# An antibody Fv against a DUF86 protein from Saprospirales

A tyrosine set among valines and isoleucines is the landmark of this site on a DUF86 domain-containing protein from Saprospirales. Its helix and a neighbouring phenylalanine form a hydrophobic patch, bordered by lysines, a histidine and acidic loops. All structures and binding changes here come from computation, with nothing measured at the bench.

Target sequence: MDNKIKQSLFDIENSIETVGEFMKEVNSFDEYLKHKMLRRAIEREIEIIGEAMNRILRVYPDIKIPDARKIIATRNKIIHGYDEVDDVVIYVIATKHLKDLRDSISKL

Starting Fv: VH: EVQLVESGGGLVQPGGSLRLSCAASGFTFSNYYMHWVRQAPGKGLEWVAVVYPRSGKTNYADSVKGRFTISADTSKNTAYLQMNSLRAEDTAVYYCSRLDFDLDSSLDYWGQGTLVTVSS VL: DIQMTQSPSSLSASVGDRVTITCRASQDISFGLAWYQQKPGKAPKLLIYSADTLQSGVPSRFSGSRSGTDFTLTISSLQPEDFATYYCQQADLFDNSATFGQGTKVEIK

Predicted structure:
Amino acid sequence: MDNKIKQSLFDIENSIETVGEFMKEVNSFDEYLKHKMLRRAIEREIEIIGEAMNRILRVYPDIKIPDARKIIATRNKIIHGYDEVDDVVIYVIATKHLKDLRDSISKL
Amino acid sequence: EVQLVESGGGLVQPGGSLRLSCAASGFTFSNYYMHWVRQAPGKGLEWVAVVYPRSGKTNYADSVKGRFTISADTSKNTAYLQMNSLRAEDTAVYYCSRLDFDLDSSLDYWGQGTLVTVSS
Amino acid sequence: DIQMTQSPSSLSASVGDRVTITCRASQDISFGLAWYQQKPGKAPKLLIYSADTLQSGVPSRFSGSRSGTDFTLTISSLQPEDFATYYCQQADLFDNSATFGQGTKVEIK
């Protein structure tokens, strides 16, 4: 692996771990909705993941990483402030898609 | 206990209008996507529309766009389907259902259904 | 749009048989796949979510699996009460739509 992609993979793994720590006391979407500071923190971590994924795709455009395009699209919506990003999209990425992503990058 | 109760079905002529209601209880209504799914006699399930009561965001199947309007009234815990310009192919049992994100966006509760018959 | 192609459209089997129903997505899906059972005159009932997780109260003879965009529902030993139509379903994260397979009618002799 290119040394540049190794740092991006580390950034992704670090942010996934951080999301896990932040979400450890959140057991439902209803609970997630009550915590505004938490929601903003999770958005930031997904933004970091999406940026790291962008860097990887520039080096290896055909690399198979589950949901990479969806996470990058979500990151772009967050940083540009376009139409409100549904809290549900952030929640689903944080609780479902990051697990699959973690598993995929551990095999690289 | 989660309950969904559809009402408002009946016989209507082509080109007519009908409004379906889905009364919800037993959960925080505004936090769940509410779907309408229909089933023509002897046919499979066809998704019709969705509303997110918290935001008012909606989407529709192509077969009903421009004719049907889904809405939600959070003060009444009720989703609605306004059906205009009805056609014979709209004849179906109409179910409302709740999408649960904690069950990986599955439709975990369904109403009993209400029959809409479009016939001259 | 994502299409869910379900097969077979119908099958006949004897009590005790192993039954397999497949559903193929036209592209990667946002969530795990759900499976529903519908008996005549009744609303659909959720059996499996996340491709392989049984809903509470569903008998253990039902199981689900995933391989890429191919999803399988298996009934390990068919019972008389399993006469029904089965549907797969996916939901899209960004357009909030849901898509059902065409259904599989299971007939028991």

Antibody residues carry H: or L: and are numbered sequentially along each chain, while target residues have no prefix. Each mutant is built on the reference, the best design so far, and compared with it.

## The Asp86 loop and the Lys96 edge

H:Tyr33Glu is expected to reduce affinity. In the starting design this CDR-H1 tyrosine hydrogen-bonds to Asp86 and rests against Val88, while the mutant cannot be placed reliably on the target. Glutamate probably fails on both fronts, bringing a negative charge to an aspartate and taking a ring away from a valine. The tyrosine stays.

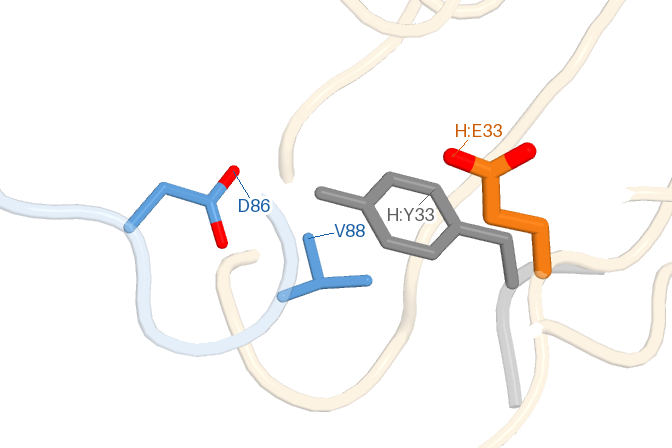
H:Tyr33Glu near Asp86 and Val88, with the old side chain in gray, the new one in orange and target residues in blue. Dashes in these pictures mark polar contacts in a single prediction; only those that persist from model to model count as bonds in the text.

With H:Asp104Trp, predicted affinity is essentially unchanged. The CDR-H3 aspartate only grazes Lys96, whereas tryptophan lies against both Lys96 and His97. Elsewhere H:Phe101 reaches Tyr91, and salt bridges join L:Arg66 to Asp100 and L:Asp92 to Lys70, but L:Phe31 leaves Val92. The fuller interface brings no clear advantage, and the edit is dropped.

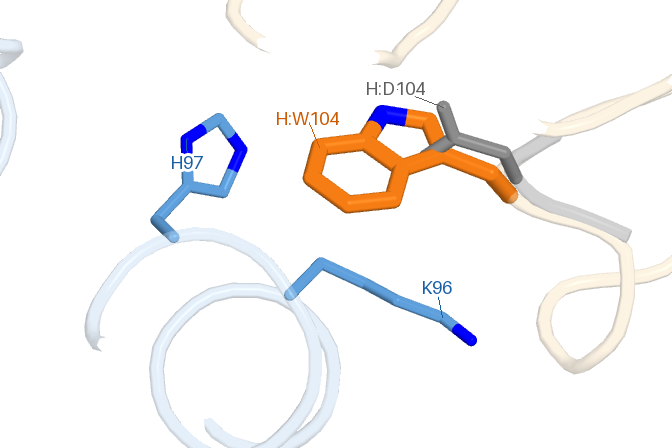
H:Asp104Trp beside Lys96 and His97.

H:Tyr52Phe comes out level in the prediction. The CDR-H2 tyrosine makes glancing contact with Phe29, and the phenylalanine settles against Asp86 instead. The hydroxyl appears to contribute little, and the reference stands.

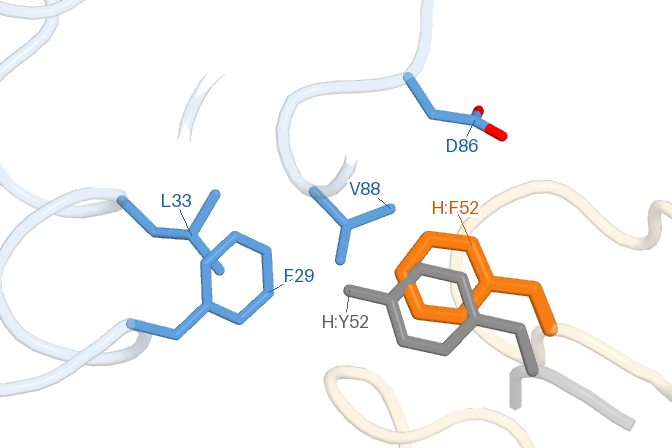
H:Tyr52Phe with Phe29, Leu33, Asp86 and Val88.

H:Asp104Gly also leaves predicted affinity about where it was. Glycine gives up the faint touch on Lys96, while L:Ser30 gains a hydrogen bond to Asp67 and L:Phe94 meets Ile93. Since both tryptophan and glycine are tolerated, the aspartate seems to do little for this design. The glycine is not kept.

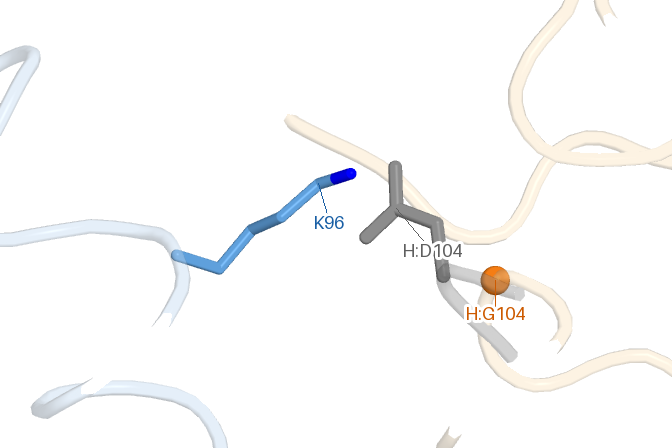
H:Asp104Gly near Lys96.

## Tyr91, Lys96 and the Pro66 loop

Predicted affinity rises with H:Asp102Glu. The CDR-H3 aspartate touches Ser28 and hydrogen-bonds to both the Phe29 backbone and Tyr91, and glutamate retains only the bond to Tyr91. Around it, H:Phe101 now packs against Tyr91, H:Tyr52 against Val88, and L:Ser30 bonds to Asp67, although H:Asn31 loses Leu33. The extra methylene may let the carboxylate hold Tyr91 while nearby rings sit better on the hydrophobic patch. This mutant becomes the reference.

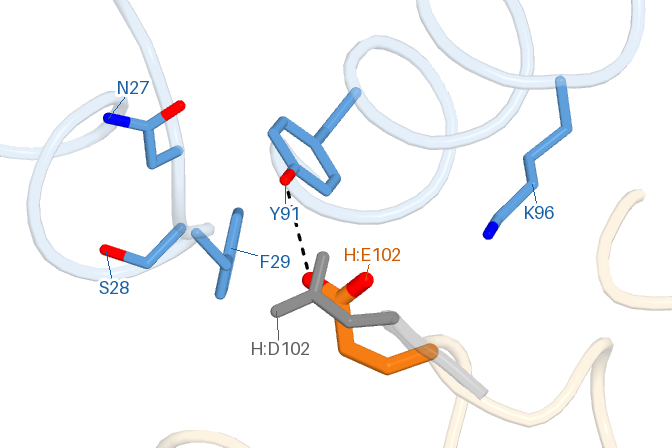
H:Asp102Glu among Asn27, Ser28, Phe29, Tyr91 and Lys96.

H:Asp104Tyr + L:Asp28Tyr is predicted to bind more tightly. Neither aspartate has a lasting contact in the reference, but H:Tyr104 lies along Lys96 and L:Tyr28, in CDR-L1, covers Pro66. Aromatic rings suit both a lysine's hydrocarbon stem and a proline ring. H:Glu102 also forms a salt bridge with Lys96 and L:Phe31 packs against that lysine, while the bond from H:Tyr33 to Asp86 drops out of this model. The gain cannot be assigned to either tyrosine alone, and both are carried forward.

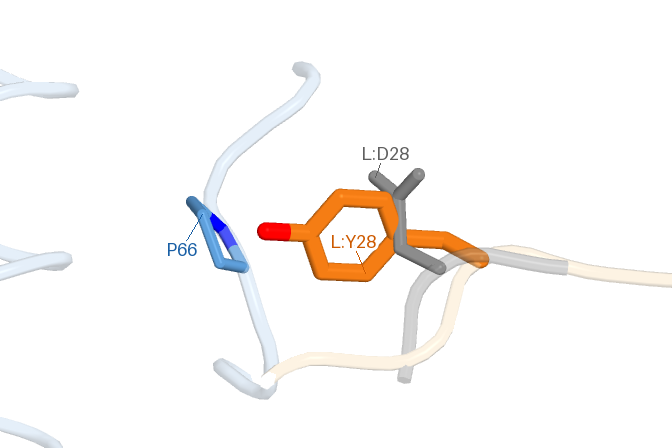
L:Asp28Tyr next to Pro66.

## The end of CDR-H3, and CDR-L2

H:Ser105Asn is expected to enhance affinity by a large margin. Neither serine nor asparagine holds a steady contact with the target, so the contacts do not explain the result. One possibility is that asparagine helps shape the loop that presents H:Phe101, H:Glu102 and H:Tyr104. The edit joins the reference.

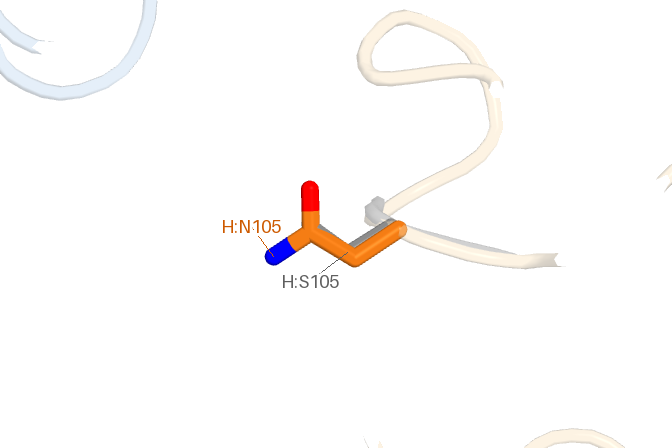
H:Ser105Asn, with no target residue close enough to be drawn.

For H:Ser106Pro, the prediction shows no real change in affinity. This position also stays off the target, yet the proline shifts the contacts of H:Glu102, which packs against Tyr91, bonds to the Phe29 backbone and trades its Lys96 salt bridge for a hydrogen bond from its own backbone. L:Ser30 loses Asp67 and L:Phe31 loses Val92. Gains and losses seem to cancel, and serine remains.

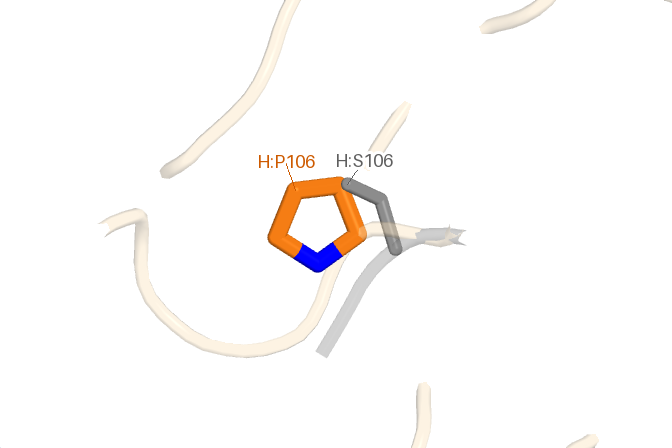
H:Ser106Pro, shown without target residues because none is nearby.

L:Gln55His neither raises nor lowers predicted affinity appreciably. This CDR-L2 position makes no stable contact as glutamine or as histidine, which fits the flat result. The reference is unchanged.

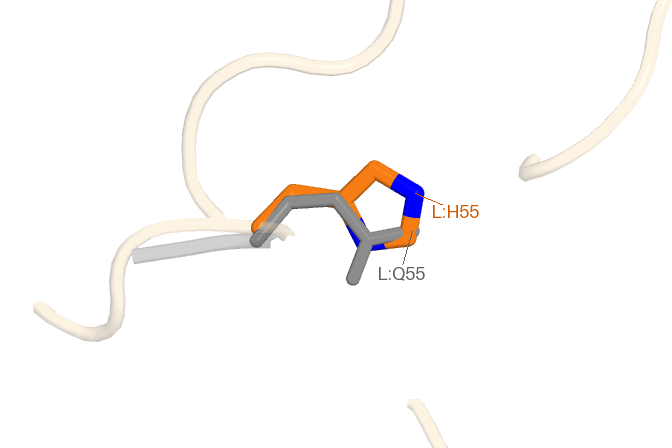
L:Gln55His, too far from the target for any of its residues to appear.

## The hydrophobic patch and its rim

Predicted affinity falls sharply for H:Arg54Pro + H:Phe101Tyr. In the reference H:Arg54 merely brushes Leu33, while H:Phe101 nestles among Phe29, Val88, Tyr91 and Val92. The mutant yields no trustworthy model of the complex. A hydroxyl could be costly to bury in that pocket, and proline could distort CDR-H2, but the pair does not separate these causes. Both edits are discarded.

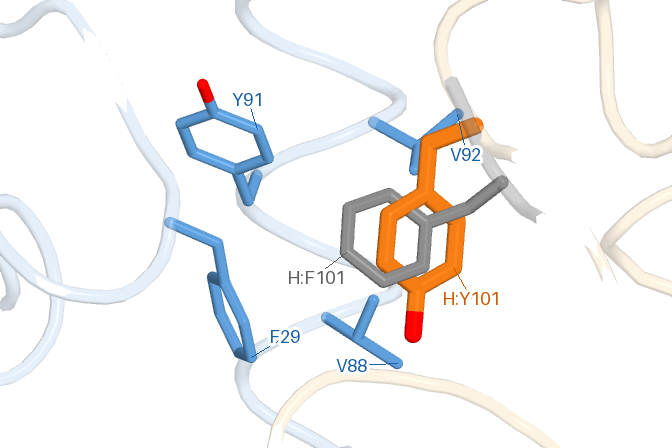
H:Phe101Tyr among Phe29, Val88, Tyr91 and Val92.

L:Phe31Glu is predicted to bind more weakly. The CDR-L1 phenylalanine spans Val92, Lys96 and His97, whereas glutamate touches only His97, hydrogen-bonding to it as L:Ser30 now does too. These polar gains apparently cannot replace the ring's broad packing, and the target's nearby Asp100 may disfavor another acid. Phenylalanine is retained.

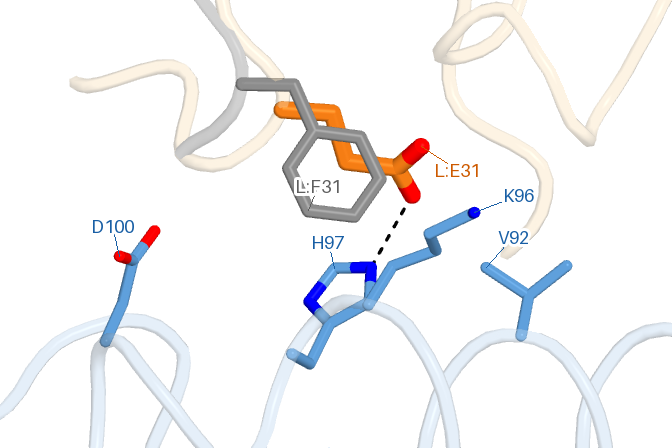
L:Phe31Glu with Val92, Lys96, His97 and Asp100.

H:Asn31Arg + L:Ser30Gly comes out far behind in the prediction. In the reference H:Asn31 rests on Phe29 and hydrogen-bonds to Asp30, and L:Ser30 bonds to Asp67. With both replaced, the binding geometry becomes uncertain. Arginine could in principle pair with Asp30 but may be too long for the space, and glycine has no hydroxyl to offer Asp67. Either or both may be responsible, and neither is kept.

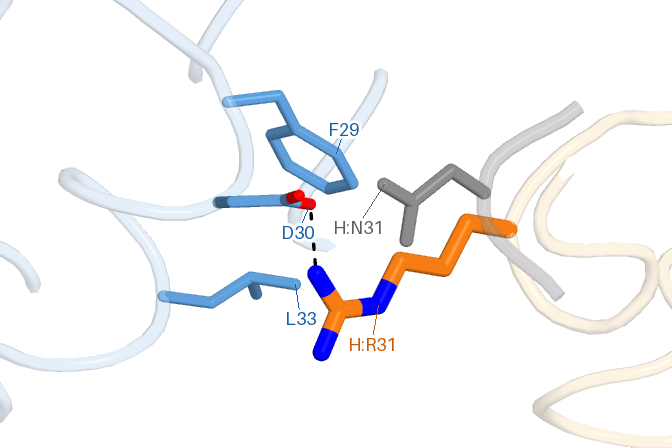
H:Asn31Arg near Phe29, Asp30 and Leu33.

Predicted affinity is lower with H:Arg54Ser. Serine loses the arginine's marginal contact with Leu33, and L:Phe94 picks up Asp67. So small a change in contacts hardly accounts for the drop, though the positive charge may help near acidic residues such as Asp30 and Asp86. This also cautions against blaming H:Phe101Tyr alone for the earlier double mutant, which lacked the arginine too. H:Arg54 stays.

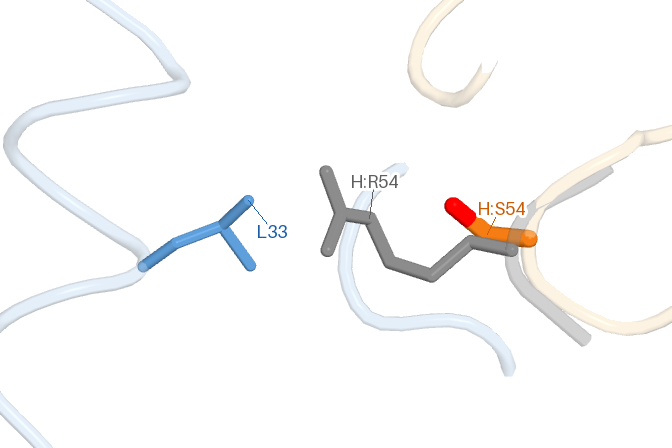
H:Arg54Ser near Leu33.

## CDR-H3 and the light-chain loops

H:Glu102Asp + L:Tyr28Asp is expected to reduce affinity greatly. It restores two starting residues, replacing the glutamate that links Tyr91 and Lys96 and the ring on Pro66, and no dependable complex emerges. The shorter acid may be unable to serve both partners, and L:Asp28 would place a negative charge near Asp67. The loss agrees with the earlier gains at these positions, though each edit's share is unknown. The reference holds.

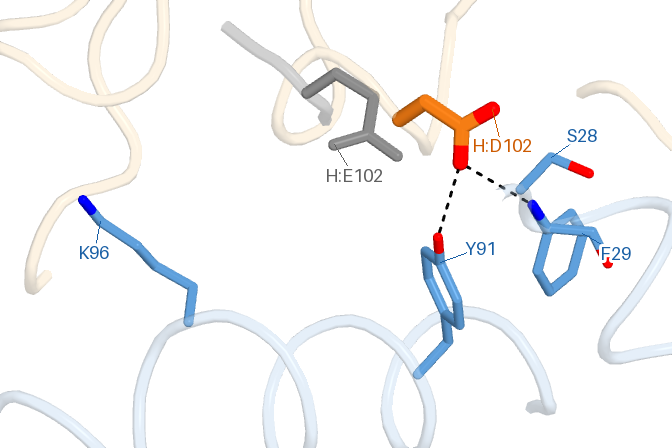
H:Glu102Asp with Ser28, Phe29, Tyr91 and Lys96.

With H:Tyr104His + L:Leu93Ser, predicted affinity is much lower. Histidine does not maintain the tyrosine's packing on Lys96, and in CDR-L3 serine exchanges the leucine's contact with Val92 for a hydrogen bond to His97. The heavy chain shifts as well: H:Arg54 forms a salt bridge with Asp30 and H:Glu102 reaches Ser28 and the Phe29 backbone, while H:Asn31 loses Phe29 and Asp30 and H:Tyr52 loses Asp86. Reduced nonpolar packing is a plausible cause. Position 104 tolerated glycine earlier, which casts suspicion on the serine, but that was a different background and neither edit is isolated here. Both are set aside.

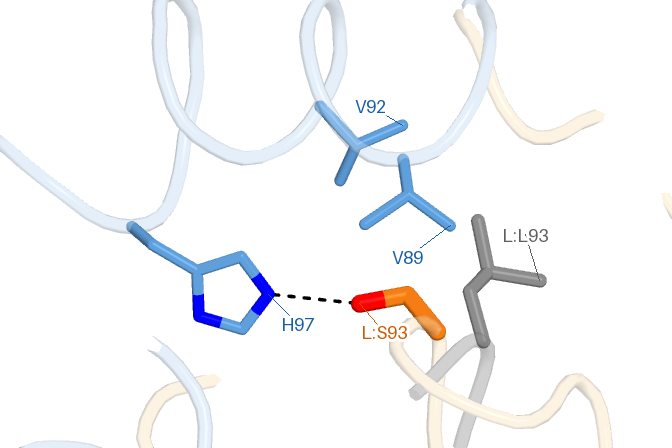
L:Leu93Ser beside Val89, Val92 and His97.

## What this target wants from a binder

The best design overall is H:Asp102Glu + H:Asp104Tyr + H:Ser105Asn + L:Asp28Tyr. It is predicted to bind far more tightly than the starting Fv, and its interface is modelled with confidence.

Final Fv: VH: EVQLVESGGGLVQPGGSLRLSCAASGFTFSNYYMHWVRQAPGKGLEWVAVVYPRSGKTNYADSVKGRFTISADTSKNTAYLQMNSLRAEDTAVYYCSRLDFELYNSLDYWGQGTLVTVSS VL: DIQMTQSPSSLSASVGDRVTITCRASQYISFGLAWYQQKPGKAPKLLIYSADTLQSGVPSRFSGSRSGTDFTLTISSLQPEDFATYYCQQADLFDNSATFGQGTKVEIK

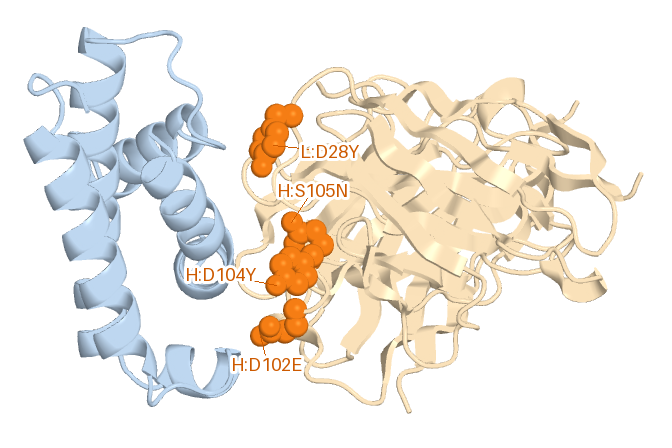
The whole final complex, with the target in pale blue, the binder in pale orange and side chains that differ from the start as orange spheres.

The predictions favor nonpolar cover over the central patch: H:Phe101 among Phe29, Val88, Tyr91 and Val92, L:Phe31 across Val92, Lys96 and His97, and L:Leu93 on Val92, with L:Phe94 adjoining at Lys70, Ile93 and His97. Beside the patch they favor the longer acid at H:102, which reaches Tyr91 and Lys96. Tyrosines at H:104 and L:28, facing Lys96 and Pro66, are favored as a pair. Asparagine is strongly preferred to serine at H:105, despite making no steady contact.

At the acidic rim, the favored design supplies hydrogen-bond donors. H:Tyr33 and H:Ser55 bond to Asp86, with H:Tyr52 and H:Lys57 packed alongside, while H:Asn31 meets Asp30 and L:Ser30 meets Asp67. Arginine is preferred to serine at H:54.

The predictions argue against putting glutamate in place of the rings at H:33 or L:31, and against shortening the acid at H:102. The other heavy losses come from paired edits, so they suggest caution at H:31, H:101, L:30 and L:93 without settling the role of each. On this surface, new hydrogen bonds to His97 do not appear to repay lost hydrophobic packing.